Target, the UPF0102 protein FTW19_04170 from Acidobacteriota: MPGLQQHTLLWLEQLASMLGRRPSQPKHLRVGERGEDAAFWHLRRHGYTVVARRWRWAGVPGGDVDIIAWHGPTLCFIEVKTRSKRDLVPAEFAVDDPKQRMLRRLASAYVRHFPDKVRDSIVIRFDVVSVYLNETACELMEGAF

Starting antibody Fv: VH: EVQLVESGGGLIQPGGSLRLSCAASGLTFDKYYLSWVRQAPGKGLEWVSVILDDGSIHYADSVKGRFTISRDNSKNTLYLQMNSLRAEDTAVYYCARWTYGSSSWGQGTLVTVSS VL: DIQMTQSPSSLSASVGDRVTITCQASQDILGFLNWYQQKPGKAPKLLIYDADALHTGVPSRFSGSGSGTDFTFTISSLQPEDIATYYCQQFADIPYTFGQGTRLEIK

A model of the two together, with the target as the first chain:
Amino acid sequence: MPGLQQHTLLWLEQLASMLGRRPSQPKHLRVGERGEDAAFWHLRRHGYTVVARRWRWAGVPGGDVDIIAWHGPTLCFIEVKTRSKRDLVPAEFAVDDPKQRMLRRLASAYVRHFPDKVRDSIVIRFDVVSVYLNETACELMEGAF
Amino acid sequence: EVQLVESGGGLIQPGGSLRLSCAASGLTFDKYYLSWVRQAPGKGLEWVSVILDDGSIHYADSVKGRFTISRDNSKNTLYLQMNSLRAEDTAVYYCARWTYGSSSWGQGTLVTVSS
Amino acid sequence: DIQMTQSPSSLSASVGDRVTITCQASQDILGFLNWYQQKPGKAPKLLIYDADALHTGVPSRFSGSGSGTDFTFTISSLQPEDIATYYCQQFADIPYTFGQGTRLEIK
């Protein structure tokens, strides 16, 4: 439902689209970049509002969050995994412990930008999207870790 | 194994210049922060400069305008050009490659600034 | 700039003692803090990253805790090989400042 969070969400979405644009036309796109585009469109079709892509923070060298999006009142930090074949479902969504810790730290840094009174009320979730390029298919695990 | 080797240190008079090099083997510089950290004799560690993974460059206030950090990807080498050296720049200079959860350090090269 | 104040500047302890070193940031750094060990004549070595995460291959007697501005590094049972100087470093914001160090000696 529309509300105060929705207005804040729209403003953040405008900022994120400026930051999330692809600045170059490389001679070829990496498989991961095609997977991220597919995940982006899948999430939009399923009611997510994407506010950032490949979000980085200077305090976490070498790390980024593939997609940050609102799903209703929940702020989702989304890891995209690109594959050519399907595996057993748990393996398809697995994120190892070092990566989980890094993503949780990045989420904390992102949330820091919200007003103090709002921060504790923001519900955070970590999701995984598996993208199967040969099948043109995406599968989402909400709350994967 | 990741190895970083510094060179170019030595004795120089105040006002002089030196260029330090840090050669890397067994690694790439992609997606890593590359930094210089110094340690004066008997003192603690002091951050000097960094090149971030997006190529942006930053310096400690104490060296800004005098030191220049750079990299040569074809030689896999990090540099520190030090100009207008002062006695307080006397230190062992370490190069470091840093990512989240990991850091690699060289053994250091001594710079002594004395008349 | 974020200043890092480390305490104590030196300490002596016996083998088997619990050792505690503190580090205080001048502003909120969440948990963006590393702990390093430096032996004489050697480069620093990462022990704890992200305030409380043990780096690969580091003995479990080393631990870290804290968030915000107050951080603690602990050696649960001091060993002879732990003689070194210990540093905290924040990586929340540039410049990536270090604490002044804590020299640890065995009695």

Numbering is sequential along each chain. Binder residues carry VH or VL, and all others belong to the target. The site comprised a loop, R56 to G62, and an arginine-rich helical face of R101, M102, R105, S108, A109 and R112. All structures and binding outcomes described here came from computation, and none was measured.

At the start, VL F32 lay between loop and helix, while VH D53, VL D50 and VL D52 formed salt bridges with target arginines. VH Y33 and VL Y96 hydrogen-bonded to the backbone of A58, and CDR-H3 to that of P61. Each design was built on and compared with the best so far, the incumbent.

## Design 1: VL L30I

VL L30I was predicted to strengthen binding and was carried forward. In CDR-L1, the leucine had rested against S108 and R112. Isoleucine kept both contacts and added A109, suggesting that its branching close to the backbone fitted the helix better. The gain came despite a lost hydrogen bond between the VL D28 backbone and R112.

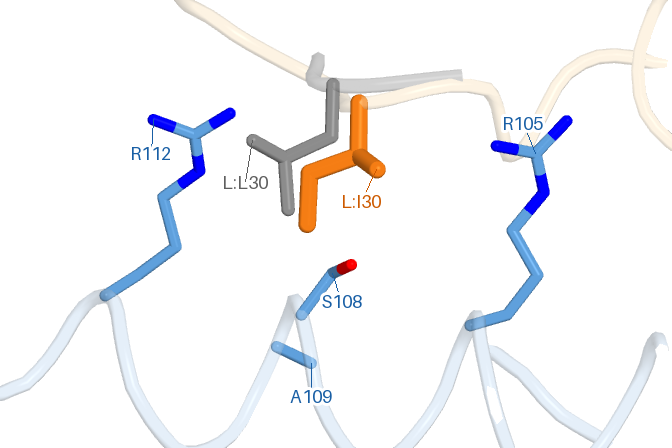
VL L30I beside S108, A109 and R112, with the old side chain gray, the new one orange and target residues blue. These views use one predicted model apiece and draw its polar contacts as dashes; a bond that most other predictions lack is treated as absent in the text.

## Design 2: VH Y100F + VL G31E + VL D93E

The predicted effect of VH Y100F + VL G31E + VL D93E was positive, and all three entered the incumbent. In CDR-H3, phenylalanine kept the tyrosine's packing against V60, R101 and M102 and its backbone hydrogen bond with P61, and also reached R105. In CDR-L1, glutamate packed against R105 and formed a salt bridge with it, where glycine had only grazed it. VL position 93, in CDR-L3, made no lasting contact before or after, and the VL D50 backbone lost its hydrogen bond to R105.

Fuller engagement of R105 was a plausible cause, but this design could not separate the three mutations.

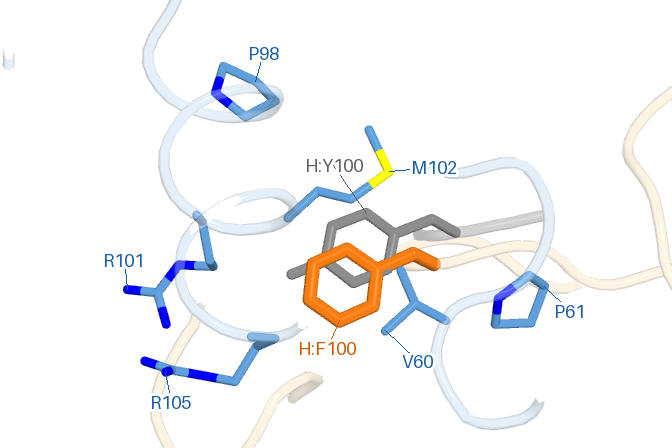
VH Y100F among V60, P61, R101, M102 and R105.

## Design 3: VL I94P

VL I94P left predicted binding about the same, and the incumbent stood. Neither residue at this CDR-L3 position held a contact with the target. Packing of VL D50 against R101 and of VL F91 against G59 dropped out at no evident cost.

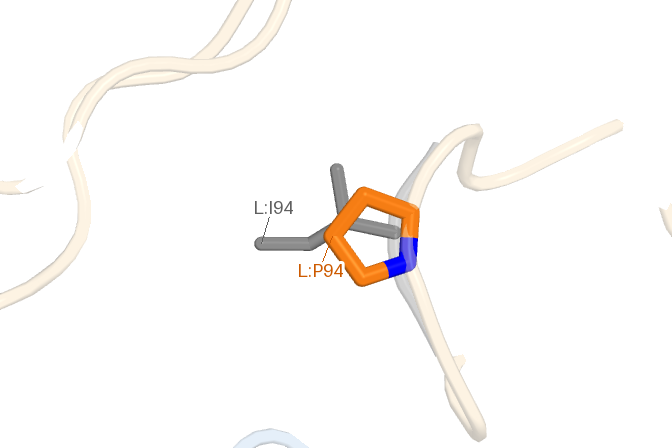
VL I94P, with no target residue near enough to draw.

## Design 4: VL F32Y

VL F32Y was predicted to weaken binding greatly and was discarded. The CDR-L1 phenylalanine had nestled among W57, V60, R105 and A109, spanning both parts of the site. That enclosed spot may have accommodated a hydroxyl poorly, but the variant could not be placed reliably, so its contacts offered no explanation.

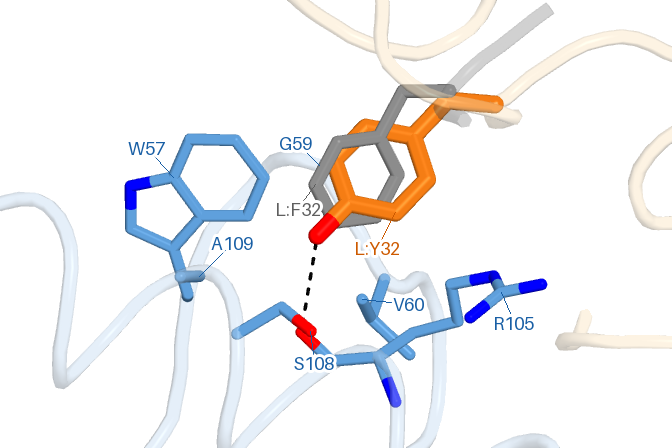
VL F32Y among W57, G59, V60, R105 and A109.

## Design 5: VH D54N

The predicted effect of VH D54N was neutral, and it was not kept. Neither aspartate nor asparagine engaged the target from this CDR-H2 position, so the charge appeared dispensable. Elsewhere, VL F91 lost its contact with G59.

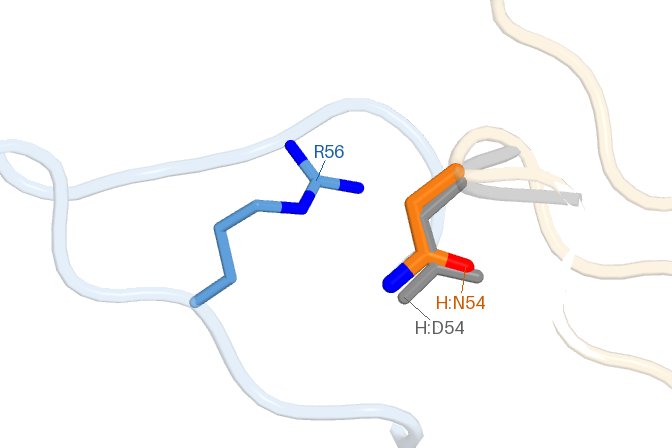
VH D54N near R56.

## Design 6: VL A92D

VL A92D had a positive predicted effect and gave a new incumbent. The CDR-L3 alanine had merely brushed W57. Aspartate hydrogen-bonded to W57 through both backbone and side chain and formed a salt bridge with R112. The gain probably came from giving a nearly idle position polar partners on both loop and helix.

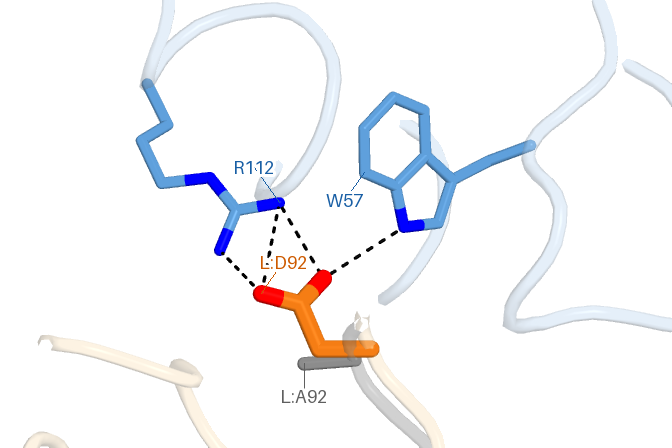
VL A92D with W57 and R112.

## Design 7: VL Y96W

VL Y96W made little difference to predicted binding and was not adopted. The CDR-L3 tyrosine had hydrogen-bonded to the backbone of A58, whereas tryptophan found no steady partner. That bond therefore seemed to contribute little.

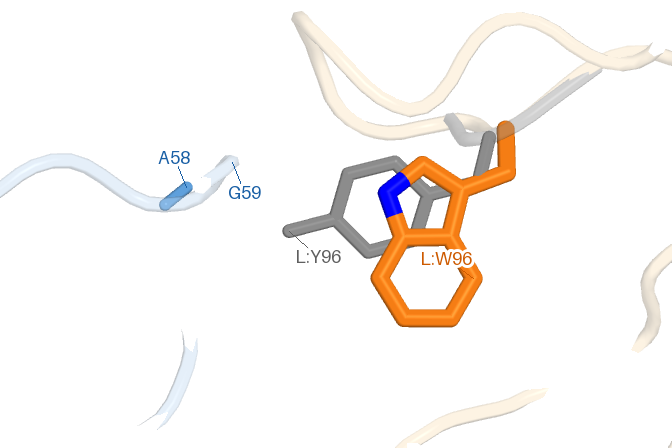
VL Y96W near A58 and G59.

## Design 8: VL F32Y

VL F32Y, now alongside VL D92, again had a strongly negative predicted effect, and phenylalanine stayed. This time the tyrosine could be placed. It retained the packing against W57, G59, V60, R105 and A109 and added a hydrogen bond to the R105 backbone, while the VL D92 backbone lost its bond to W57. Since the mutation had also fared badly before VL D92 existed, the cost of burying a hydroxyl was the likelier common cause. A new hydrogen bond need not repay the crowding and loss of water that accompany it.

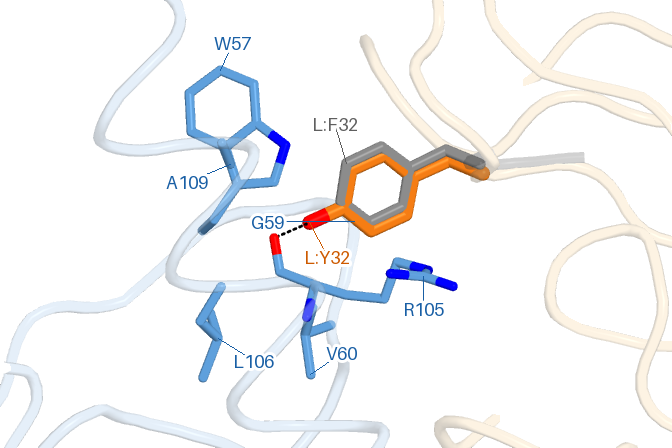
VL F32Y among W57, V60, R105, L106 and A109.

## Design 9: VL D50Q

VL D50Q was predicted to weaken binding sharply and was dropped. The CDR-L2 aspartate had lain against R101 and R105, forming salt bridges with both. Neutral glutamine instead hydrogen-bonded to the G59 backbone and, through its own backbone, to R101. The VL D92 backbone also lost its bond to W57. Hydrogen bonds were apparently a poor substitute for a negative charge between two arginines.

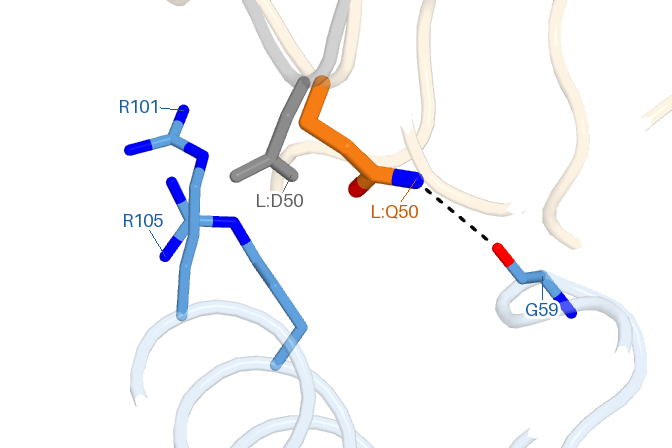
VL D50Q with G59, R101 and R105.

## Design 10: VL I94P

VL I94P, repeated on the incumbent carrying VL D92, was predicted to strengthen binding and was kept. Isoleucine had made no stable contact and proline only skimmed A58, but VL D92 gained a hydrogen bond between its backbone and that of G59. Proline restricts backbone motion and may have settled CDR-L3 in a shape that suited the aspartate. That would also fit its neutral result in design 3, when VL position 92 was alanine.

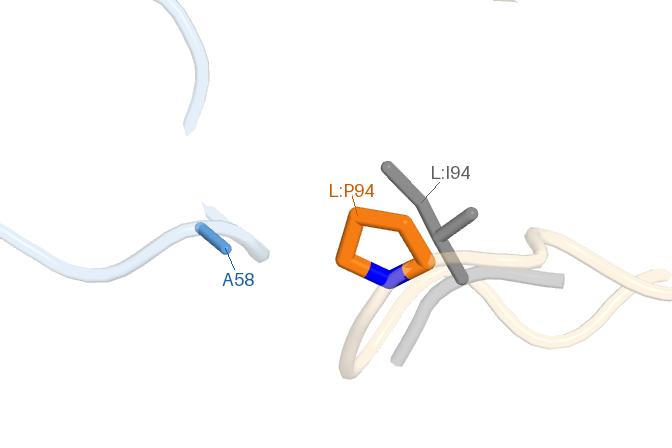
VL I94P beside A58.

## Design 11: VH L52A + VH W98L + VL Y96W

Together, VH L52A + VH W98L + VL Y96W left predicted binding essentially unchanged, and none was retained. VH position 52 in CDR-H2 had no steady contact either way, and VH position 98 in CDR-H3 stayed at the edge of P61. VL W96 packed against A58 instead of hydrogen-bonding to it.

Elsewhere, VH F100 regained a backbone bond with P61, and VL E93 packed against W57. Hydrogen bonds were lost from VH Y33 to A58, VH D53 to G62 and VL D92 to G59. These gains and losses may have cancelled.

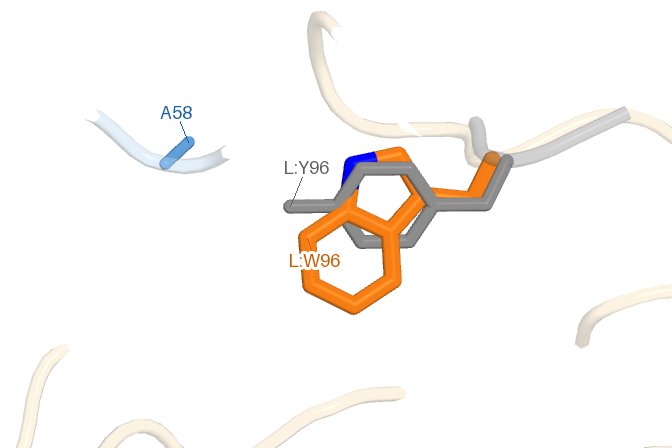
VL Y96W, one of this design's mutations, beside A58.

## Design 12: VH W98L

VH W98L alone was predicted to be neutral, leaving the incumbent in place. Both side chains made only glancing contact with P61, suggesting that the large ring added little to the interface.

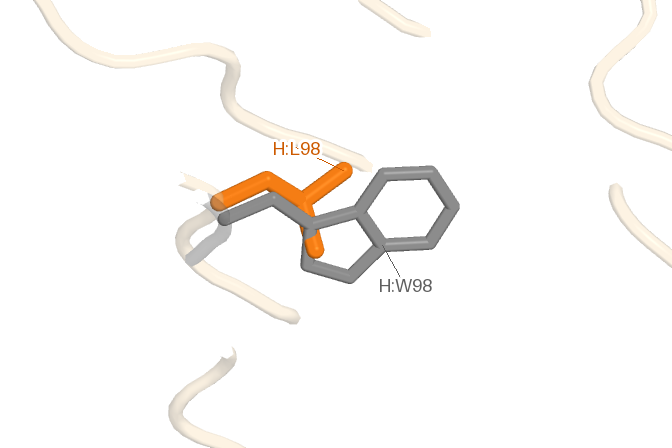
VH W98L, with no target residue near enough to draw.

## Design 13: VL Y96W

VL Y96W, now as a single mutation alongside VL P94, again had no clear predicted effect and was set aside. Packing against A58 replaced the hydrogen bond to its backbone, and VH F100 recovered its backbone bond with P61. Either aromatic residue seemed acceptable here.

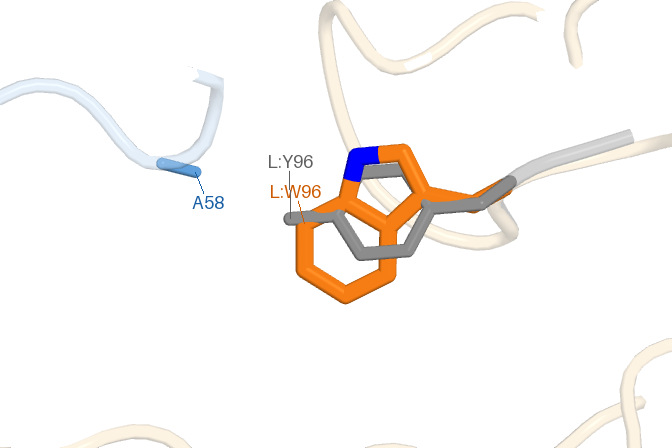
VL Y96W beside A58.

## Design 14: VH F100Y

The reversion VH F100Y left predicted binding about level, so phenylalanine remained. Tyrosine kept V60 and M102 but gave up packing against R101 and R105. This suggested that the gain in design 2 owed more to the VL mutations, most plausibly VL G31E, although that was never tested alone.

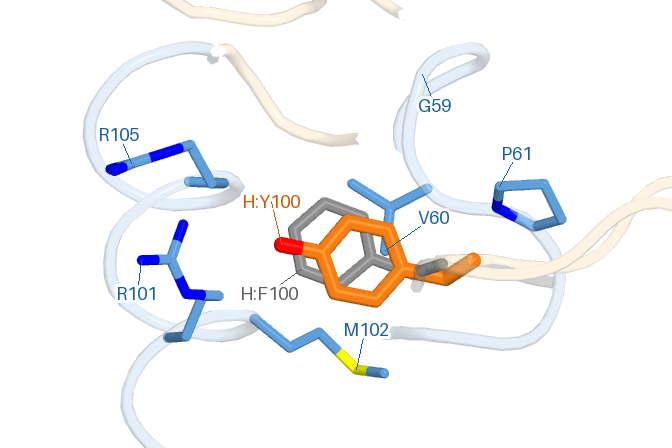
VH F100Y among V60, P61, R101, M102 and R105.

## Design 15: VL I29E

For VL I29E the predicted effect was strongly negative, and the incumbent held. The isoleucine had scarcely reached R112, and the variant had no reliable placement, so contacts did not explain the loss. This residue commonly points inward to anchor CDR-L1, and a buried charge may have disturbed the loop bearing VL I30, VL E31 and VL F32.

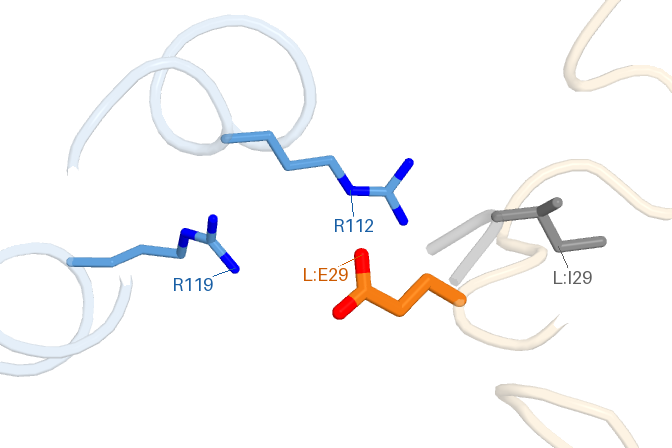
VL I29E near R112 and R119.

## The resulting binder

Design 10 was the best overall and was predicted to bind far more strongly than the start. It carried VH Y100F + VL L30I + VL G31E + VL A92D + VL D93E + VL I94P.

Its sequence: VH: EVQLVESGGGLIQPGGSLRLSCAASGLTFDKYYLSWVRQAPGKGLEWVSVILDDGSIHYADSVKGRFTISRDNSKNTLYLQMNSLRAEDTAVYYCARWTFGSSSWGQGTLVTVSS VL: DIQMTQSPSSLSASVGDRVTITCQASQDIIEFLNWYQQKPGKAPKLLIYDADALHTGVPSRFSGSGSGTDFTFTISSLQPEDIATYYCQQFDEPPYTFGQGTRLEIK

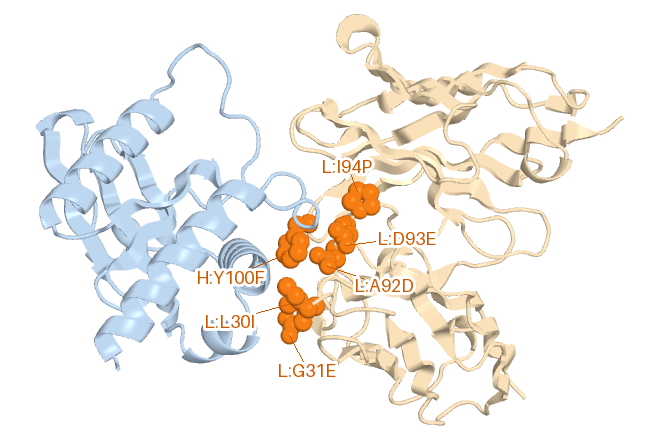
The whole final complex, with the target pale blue, the binder pale orange and side chains that differ from the start as orange spheres.

## What the target wants

The predictions favored acids placed directly against the helical arginines: aspartate at VL 50 for R101 and R105, aspartate at VL 92 for R112 and nearby W57, and probably glutamate at VL 31 for R105. They also favored nonpolar packing, with phenylalanine at VL 32 between loop and helix and isoleucine at VL 30 along the helix. Proline at VL 94 helped only once VL D92 was present.

VH Y33 on A58 and P61, VH D53 on R56 and VL D52 on R101 also took part in the confidently modelled final interface, but were never varied. VH 100 accepted phenylalanine or tyrosine, VL 96 tyrosine or tryptophan, and VH 98 tryptophan or leucine. The changes to avoid, each predicted to weaken binding greatly, were adding a hydroxyl at VL 32, replacing the acid at VL 50 with a neutral amide, and putting an acid in place of the hydrophobic VL I29.